# Substitutions in a minibinder directed at NADH-quinone oxidoreductase subunit C

The target is NADH-quinone oxidoreductase subunit C from a Chloroflexota bacterium.

Target sequence: MTQSLSGEQVANRVREVLPNAVVKADGIDLYLRSEAMLDVCRFLKEAPDMEMDYLTSITGVDYMDYLEVVYHLTSIARNHSVVVKTKLYDRAAPELPSVISLWQGAEFQEREVYDFFGIIFTGHPDLRRILMWDGYANFPLRKDYLGLNYGQRPALVE

Starting binder sequence: MLKELIEKAKKSKSFDELIERAREVLDYAKEKGEDMDEIILVVLEIYLEFKPKYIPDYEKNKDLRKVLKEFKKRIYEKYGIN

This is the structural model for those sequences.
Amino acid sequence: MTQSLSGEQVANRVREVLPNAVVKADGIDLYLRSEAMLDVCRFLKEAPDMEMDYLTSITGVDYMDYLEVVYHLTSIARNHSVVVKTKLYDRAAPELPSVISLWQGAEFQEREVYDFFGIIFTGHPDLRRILMWDGYANFPLRKDYLGLNYGQRPALVE
Amino acid sequence: MLKELIEKAKKSKSFDELIERAREVLDYAKEKGEDMDEIILVVLEIYLEFKPKYIPDYEKNKDLRKVLKEFKKRIYEKYGIN
Repeated sequence: MTQSLSGEQVANRVREVLPNAVVKADGIDLYLRSEAMLDVCRFLKEAPDMEMDYLTSITGVDYMDYLEVVYHLTSIARNHSVVVKTKLYDRAAPELPSVISLWQGAEFQEREVYDFFGIIFTGHPDLRRILMWDGYANFPLRKDYLGLNYGQRPALVE
Repeated sequence: MLKELIEKAKKSKSFDELIERAREVLDYAKEKGEDMDEIILVVLEIYLEFKPKYIPDYEKNKDLRKVLKEFKKRIYEKYGIN
């Protein structure tokens, strides 16, 4: 029932108001400069033809060379969706602005990404771990914690 | 006791319950001086099996899935867990 907008369709709309925000579009995915991520998200929520009124999910990915944050945005009102992605190259201090001002559903999901990947969502009112305890030093879904390079055979299996 | 807590976490019926049960596993293991890296990986596997969408390319990431299940298998054998 929900229709995925193409990344290029959404990119074209974003370029009209934020011309340097889009890195690329690929299928249903829209890649943004991290500096523009919050402004684009605000546009996607507020523009009448986009009206992304629901944050379906925030997830993290570790590609070793960079961390990536993935936002699944849905317009319940317009019955469409898009996937927004941004790359963070500073593994030591990865940061993004929180989107909690746009969607209250970000409260828990940003904490989950912080807990597992160590990405700081600036402006989150209470950014604390959900699963790991206070004082734990690691982020257990990072590849360097798991001891693996994705794309190589796991040491435990072979 | 660790076995019983892990089995309780596996049977969680909501994310709120899962988080509570998972923290109980971690707290107990930490108190007992267990190898926390092993226990964290088991807890993560249980959590991610609850909703695999928390790893965005989960269906495409065969190596991560394989690694987490192999850690789970090793720990389950070590502690006598089914």

All structures and binding outcomes described here are computational predictions, and none has been measured.

## Round 1: N61P+K66E+E70F

Following N61P+K66E+E70F, the complex with the target is predicted to be about as stable as that of the starting design, which remains the parent. Binder Pro61, in a loop, finds a contact with target Val61, while positions 66 and 70 in helix 5 stay out of the interface. Binder Leu64 reaches target Leu141, but binder Asp37 loses its hydrogen bond to target Tyr145 and binder Tyr47 leaves target Ile130. These gains and losses may cancel.

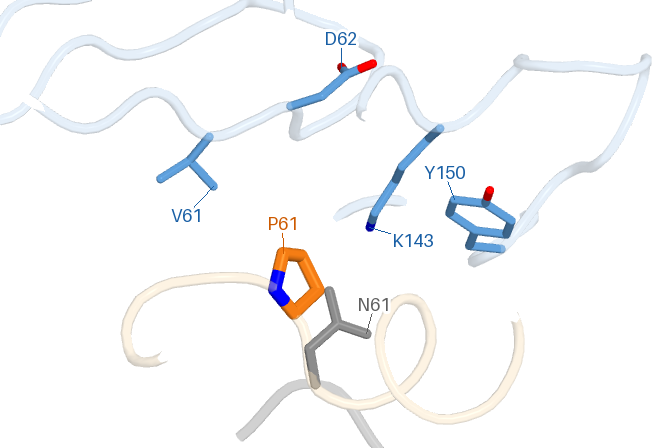
N61P near target Val61, Asp62, Lys143 and Tyr150, with the old side chain in gray, the new one in orange and target residues in blue. These views use one predicted model apiece and draw its polar contacts as dashes; the text follows the consensus of the predictions, so the two can differ.

## Round 2: R23K

As a variant of the parent, R23K is predicted to be an about equally effective binder and is not adopted. Arginine and lysine at this helix 2 position both only graze target Ile130 and Leu131. Both are long and positively charged, which probably makes them interchangeable here.

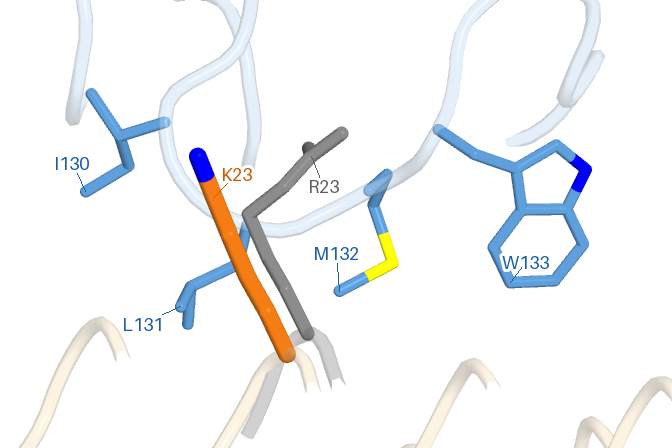
R23K beside target Ile130, Leu131, Met132 and Trp133.

## Round 3: Y47F

For the Y47F variant, the predicted strength of binding shrinks, and the parent stands. Binder Tyr47, in helix 3, hydrogen-bonds to target Glu112 and lays its ring against Glu112, Phe116 and Ile130. Phenylalanine cannot make that bond and touches target Phe116 and Leu131. The binder also moves, and its Asp37 loses the hydrogen bond to target Tyr145. Since only a hydroxyl is removed, that group appears to help anchor the helix.

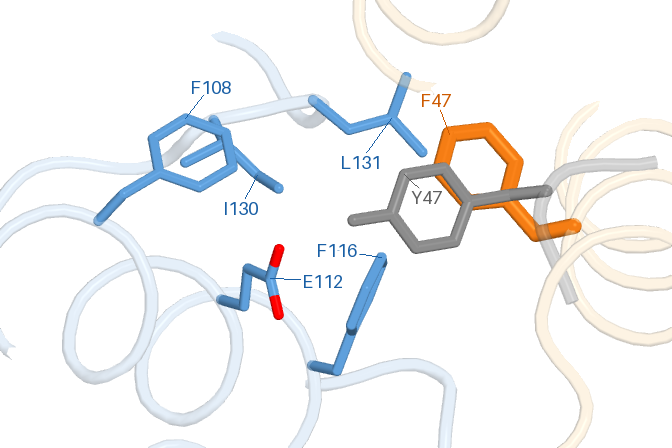
Y47F among target Phe108, Glu112, Phe116, Ile130 and Leu131.

## Round 4: A22Y+L44Y+V67L

Following A22Y+L44Y+V67L, the modelled complex is far less stable, and the variant is discarded. In the parent, binder Ala22 skims target Leu131, binder Leu44 sits against target Phe116, Met132 and Pro140, and binder Val67 meets target Leu148. The variant cannot be placed reliably, so its contacts are unknown. All three side chains grow, making crowding plausible, but no single substitution can be blamed.

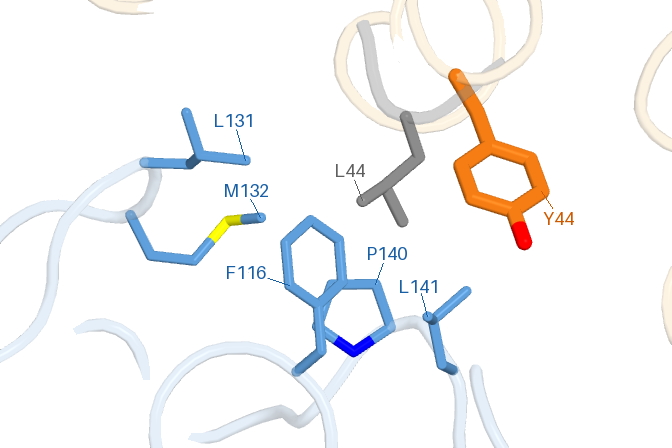
L44Y with target Phe116, Leu131, Met132, Pro140 and Leu141.

## Round 5: L44F+L48V+N61F

As a variant of the parent, L44F+L48V+N61F is predicted to be a weaker binder and is set aside. In helix 3, binder Phe44 keeps the leucine's partners and adds target Leu131 and Leu141, while binder Val48 still touches Leu141. The binder's loop residue Phe61 newly meets target Val61, Tyr63 and Lys143. Although binder Tyr47 loses target Ile130, the interface broadens overall, so the contacts do not readily explain the decline.

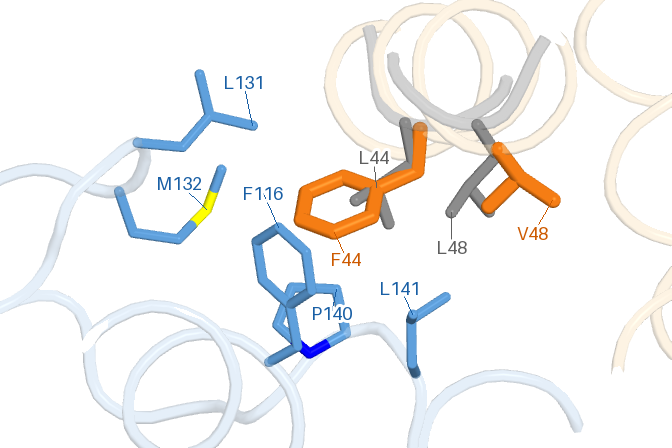
L44F and L48V against target Phe116, Leu131, Met132, Pro140 and Leu141.

## Round 6: R23G

For the R23G variant, computed binding strength shrinks, so the parent is kept. Glycine gives up the arginine's light contact with target Ile130 and Leu131, and the binder settles differently. Binder Lys30 leaves target Trp133, binder Ile40 leaves target Pro140, and binder Asp37 loses its hydrogen bond to target Tyr145, though new contacts form with target Leu146 and Leu148. Because lysine is tolerated here, the cost may come from losing a long, charged side chain or from glycine loosening helix 2.

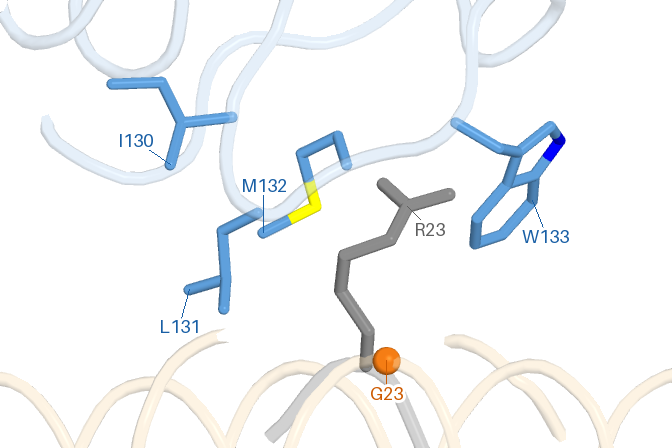
R23G next to target Ile130, Leu131, Met132 and Trp133.

## Round 7: L44Q+P56L+R74K

Following L44Q+P56L+R74K, the complex is predicted to be less stable, and the parent is unchanged. Binder Gln44 stays against target Phe116 and Pro140 and exchanges Met132 for Leu141. Binder Leu56 gives up the proline's contact with target Thr59 and only brushes His72, while binder Lys74 comes just within reach of target Leu156. Binder Lys53 gains hydrogen bonds to target Gln109 and the Ile58 backbone. A polar amide in a hydrophobic patch could outweigh those gains, although L44Q is not tested alone.

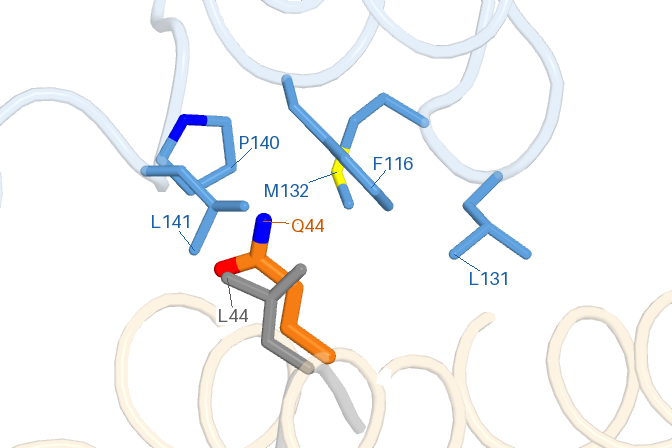
L44Q facing target Phe116, Leu131, Met132, Pro140 and Leu141.

## Round 8: I19R+R23K+K53H

Relative to the parent, I19R+R23K+K53H is expected to be a weaker binder and is not carried forward. Binder Arg19, in helix 2, leaves the isoleucine's partner, target Phe108, for Ile130. Binder Lys23 remains marginal, and binder His53 gains target Thr59. The binder repositions, and its Leu48 loses target Leu141. R23K alone is neutral, which points to the other two substitutions, perhaps to the charge placed where a hydrophobic residue covered Phe108.

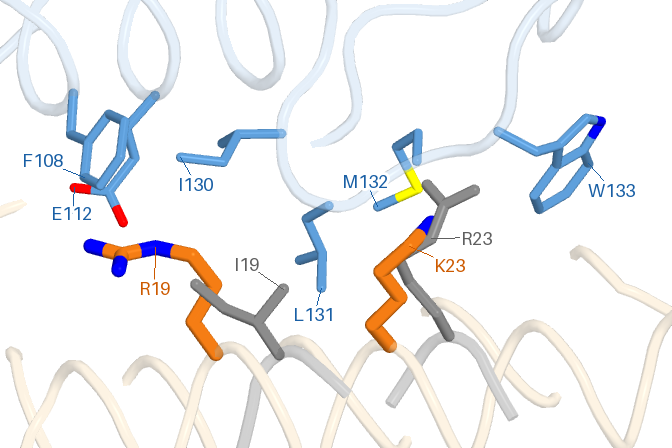
I19R and R23K with target Phe108, Glu112, Ile130, Leu131, Met132 and Trp133.

## Round 9: K53E

For the K53E variant, the predicted strength of binding persists at about the same level, and the parent is retained. Neither lysine nor glutamate at this helix 4 position makes a lasting contact with the target, which probably explains why reversing the charge matters little in this parent.

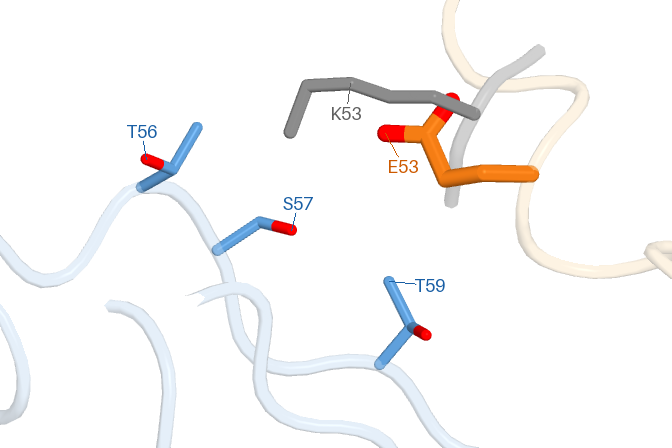
K53E near target Thr56, Ser57 and Thr59.

## Round 10: A22W+M36G+Y54H

Following A22W+M36G+Y54H, the computed complex is far less stable, and the variant is dropped. In the parent, binder Ala22 lies at the edge of target Leu131, binder Met36 rests on target Trp133, and binder Tyr54 leans against target Glu112. No dependable arrangement emerges for the variant. As in round 4, a large ring replaces Ala22, hinting at limited room, but losing the methionine or the tyrosine could also be responsible.

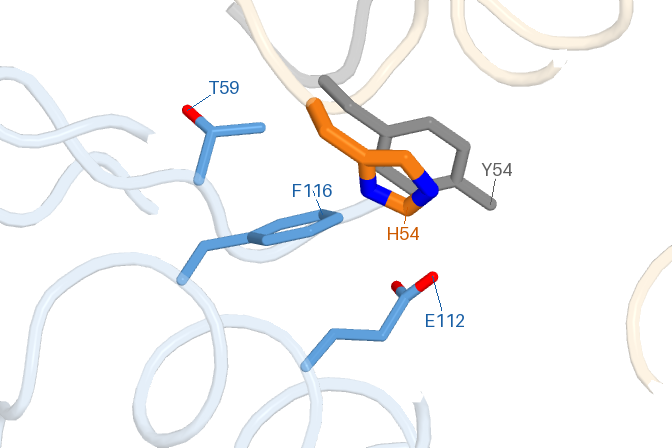
Y54H with target Thr59, Glu112 and Phe116.

## Round 11: R23K+Y54I+K66E

As a variant of the parent, R23K+Y54I+K66E is predicted to bind about equally well and does not replace it. The binder moves, yet its Ile54 keeps the tyrosine's contact with target Glu112. Binder Lys23 settles against target Leu131, and position 66 remains uninvolved. An aromatic ring at binder position 54 therefore seems dispensable in this setting.

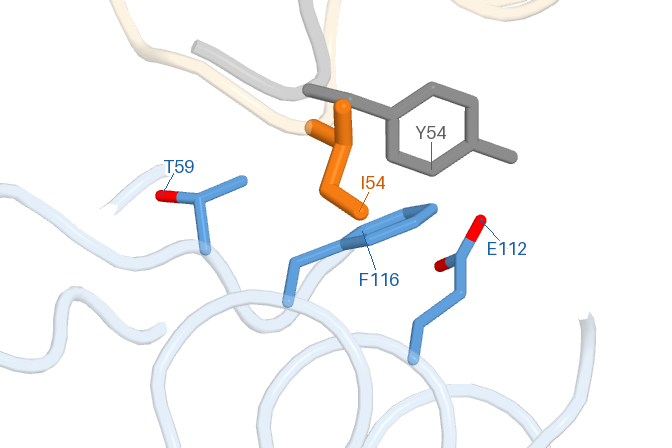
Y54I alongside target Thr59, Glu112 and Phe116.

## Round 12: I55N+D57Y+L64V

For the I55N+D57Y+L64V variant, predicted binding strength grows, and this design becomes the parent. Binder Asp57, in helix 4, only skirted target Tyr63. With the binder repositioned, Tyr57 lies across target Gly60, Val61, Phe117 and Leu141 and hydrogen-bonds to the Leu141 backbone. Binder Asn55 gives up a faint contact with Leu141, and binder Val64 keeps target Leu146 while adding Leu148. An aromatic ring covering a hydrophobic surface is the likeliest source of the gain, but the three substitutions are not separated.

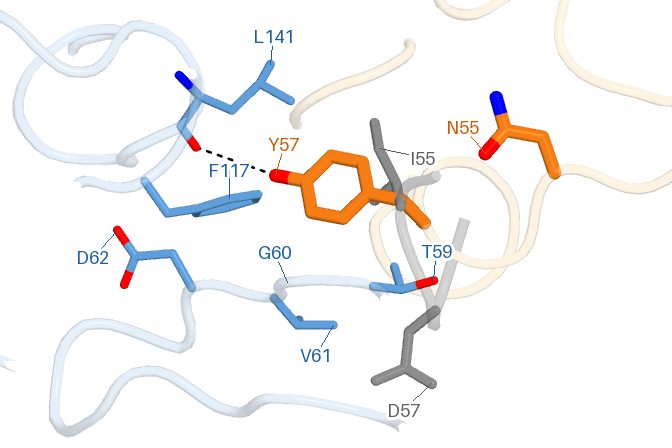
D57Y and I55N, with the old binder overlaid on the new pose, near target Thr59, Gly60, Val61, Asp62, Phe117 and Leu141.

## Round 13: L26M+K51M+L68E

Following L26M+K51M+L68E, the complex is predicted to be far less stable, so the round 12 parent stays. Binder Met26 trades target Met132 for Leu131 and Trp133. Binder Met51, in a loop, cannot form the lysine's salt bridge with target Glu112, and binder Glu68 loses the leucine's slight contact with target Leu146. The binder is displaced, and its Ile19 leaves target Phe108 and Leu131. The broken salt bridge may contribute, as may a charge replacing a leucine in helix 5.

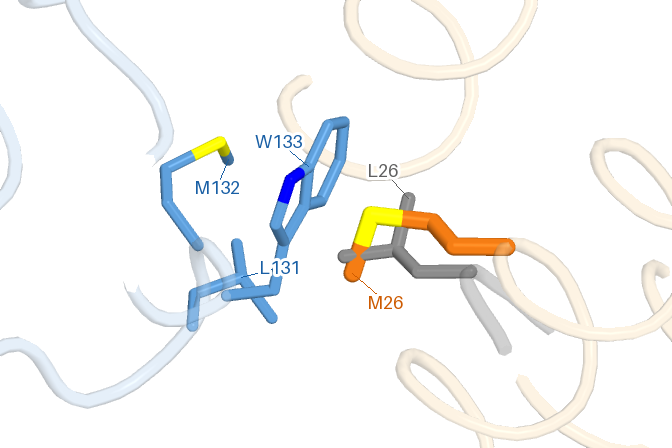
L26M by target Leu131, Met132 and Trp133.

## Round 14: D37R

As a variant of the parent, D37R is predicted to be a stronger binder and becomes the new parent. Binder Asp37, early in helix 3, hydrogen-bonds to target Tyr145. Arg37 bonds to the backbone of that tyrosine and also lies against the residue. Binder Leu41 gains contact with Tyr145, while binder Tyr57 loses its bond to the target Leu141 backbone. Arginine probably suits the site because it combines a long aliphatic stem with a tip that can donate hydrogen bonds to a carbonyl.

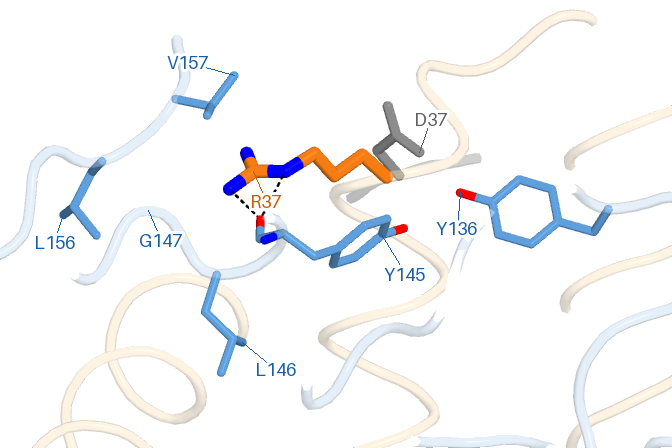
D37R with target Tyr136, Tyr145, Leu146, Gly147, Leu156 and Val157.

## Round 15: L41W

For the L41W variant, modelled binding strength shrinks sharply, and the parent is kept. Binder Trp41, in helix 3, retains the leucine's contact with target Tyr145 and adds Leu146. Binder Val64 gains target Leu148, but binder Leu44 loses target Leu141. The bulky indole may keep the helix from seating closely, although these contact changes hardly account for so large a drop.

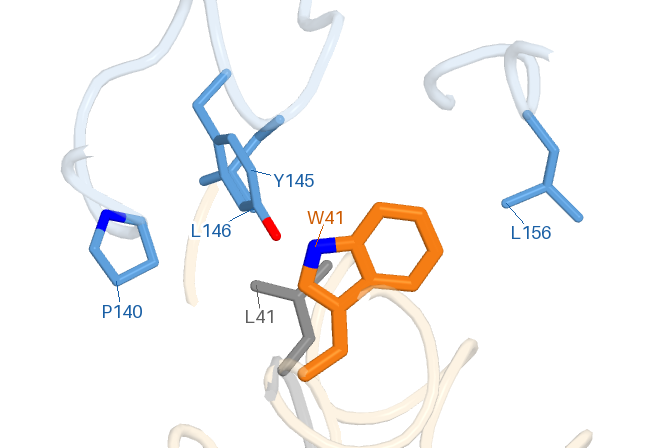
L41W against target Pro140, Tyr145, Leu146 and Leu156.

## Round 16: I19L+R23K+K51R

Following I19L+R23K+K51R, the predicted complex is about equally stable, and the parent is unchanged. Binder Leu19 keeps target Phe108 but loses Ile130. Binder Lys23 preserves the arginine's hydrogen bond to the target Ile130 backbone, adds Leu131, and avoids the arginine's close approach to the like charges of target Arg111 and Arg128. Binder Arg51 maintains the salt bridge with target Glu112. Each substitution conserves the side chain's character, consistent with the small net effect.

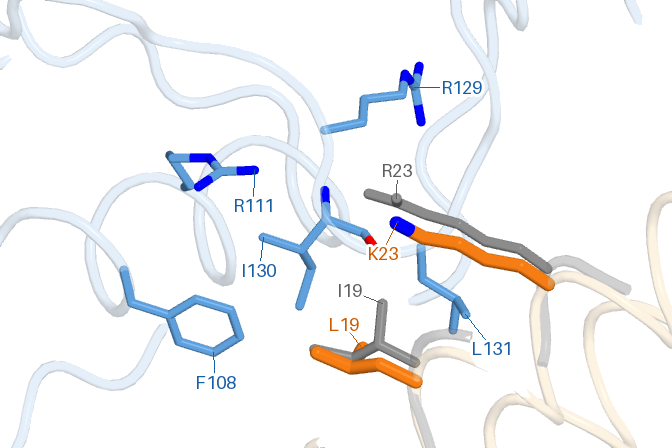
R23K and I19L near target Phe108, Arg111, Arg129, Ile130 and Leu131.

## Round 17: F15L+I19L+K51R

Compared with the parent, F15L+I19L+K51R is expected to be a stronger binder and takes its place. Binder Phe15, in helix 2, has no persistent target contact, whereas Leu15 meets target Phe108. Binder Leu19 holds target Phe108 and Ile130, and binder Arg51 keeps the salt bridge with target Glu112. Binder Arg23 also no longer crowds target Arg111. Since I19L and K51R bring no gain in round 16, better coverage of Phe108 by Leu15 is a reasonable explanation, though the two variants also differ at position 23.

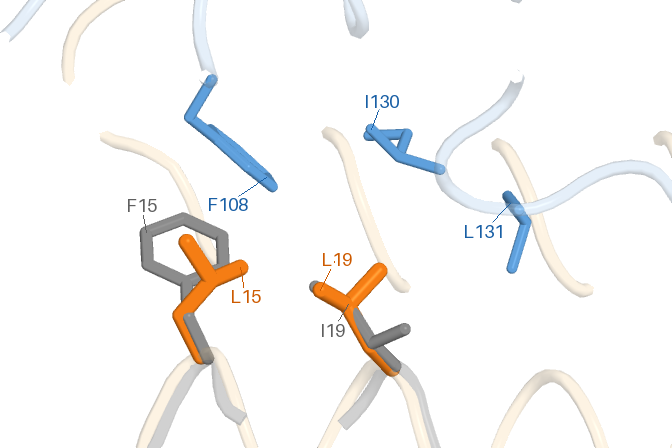
I19L and F15L beside target Phe108, Ile130 and Leu131.

## Round 18: R23K+R37D+V64L

For the R23K+R37D+V64L variant, the predicted strength of binding shrinks, and the round 17 parent stands. Binder Lys23 keeps the hydrogen bond to the target Ile130 backbone. Binder Asp37 abandons the arginine's hold on target Tyr145 for a salt bridge with target Arg153, and binder Leu64 touches target Leu141 in place of Leu146. Binder Ile40 and Asp63 lose target Pro140 and Leu148, respectively. The result agrees with the preference for Arg37 in round 14, although V64L may share the cost.

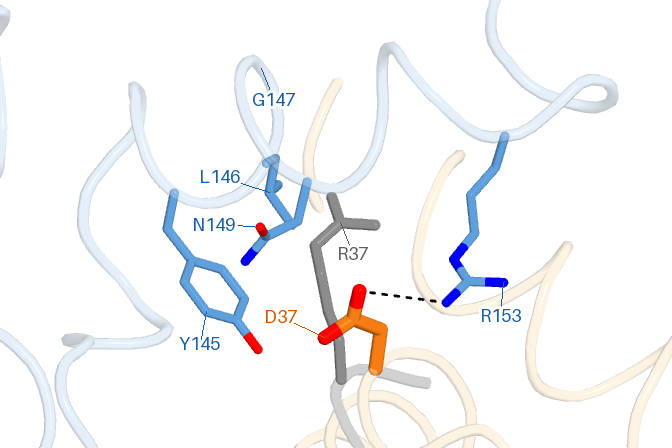
R37D with target Tyr145, Leu146, Gly147, Asn149 and Arg153.

## The final design

The best design is that of round 17, which carries F15L+I19L+D37R+K51R+I55N+D57Y+L64V. It is predicted to bind far more strongly than the starting design, with a confidently modelled interface.

Final binder sequence: MLKELIEKAKKSKSLDELLERAREVLDYAKEKGEDMREIILVVLEIYLEFRPKYNPYYEKNKDVRKVLKEFKKRIYEKYGIN

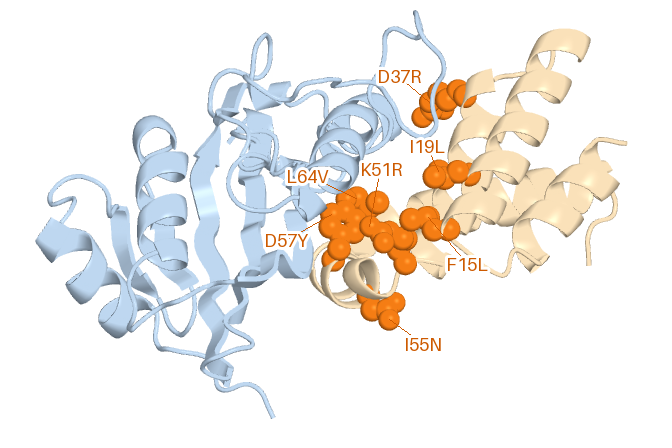
The whole final complex, with the target in pale blue, the binder in pale orange and the side chains that differ from the start as orange spheres.

## What the predictions favor at this target

The predictions favor medium-sized hydrophobic side chains along binder helix 3. Ile40, Val43, Leu44 and Leu48 together cover target Phe116, Leu131, Met132, Trp133, Pro140 and Leu141, while binder Leu41 meets target Tyr145 and Leu146. Around this core, binder Leu15 and Leu19 cover target Phe108, binder Leu26 and Met36 meet target Trp133, and binder Val64 and Val67 reach the target's Leu146 and Leu148 region. The favored design also lays binder Tyr57 over target Val61 and Phe117.

Among polar contacts, single substitutions support tyrosine at binder position 47, whose hydroxyl bonds to target Glu112, and arginine at position 37, which engages target Tyr145. Either lysine or arginine serves at binder position 51, opposite Glu112, and at position 23, beside the target Ile130 backbone. Binder Lys53 and Tyr54 also engage Glu112 in the final model, but both tolerate replacement in the starting design.

The clearest choices to avoid are tryptophan at binder position 41, phenylalanine at 47 and glycine at 23. Large rings at 22, aromatic or polar replacements at 44, arginine at 19 and loss of the positive charge at 51 also accompany weaker predicted binding, though only in combination with other substitutions. Additional contacts alone do not ensure a better prediction.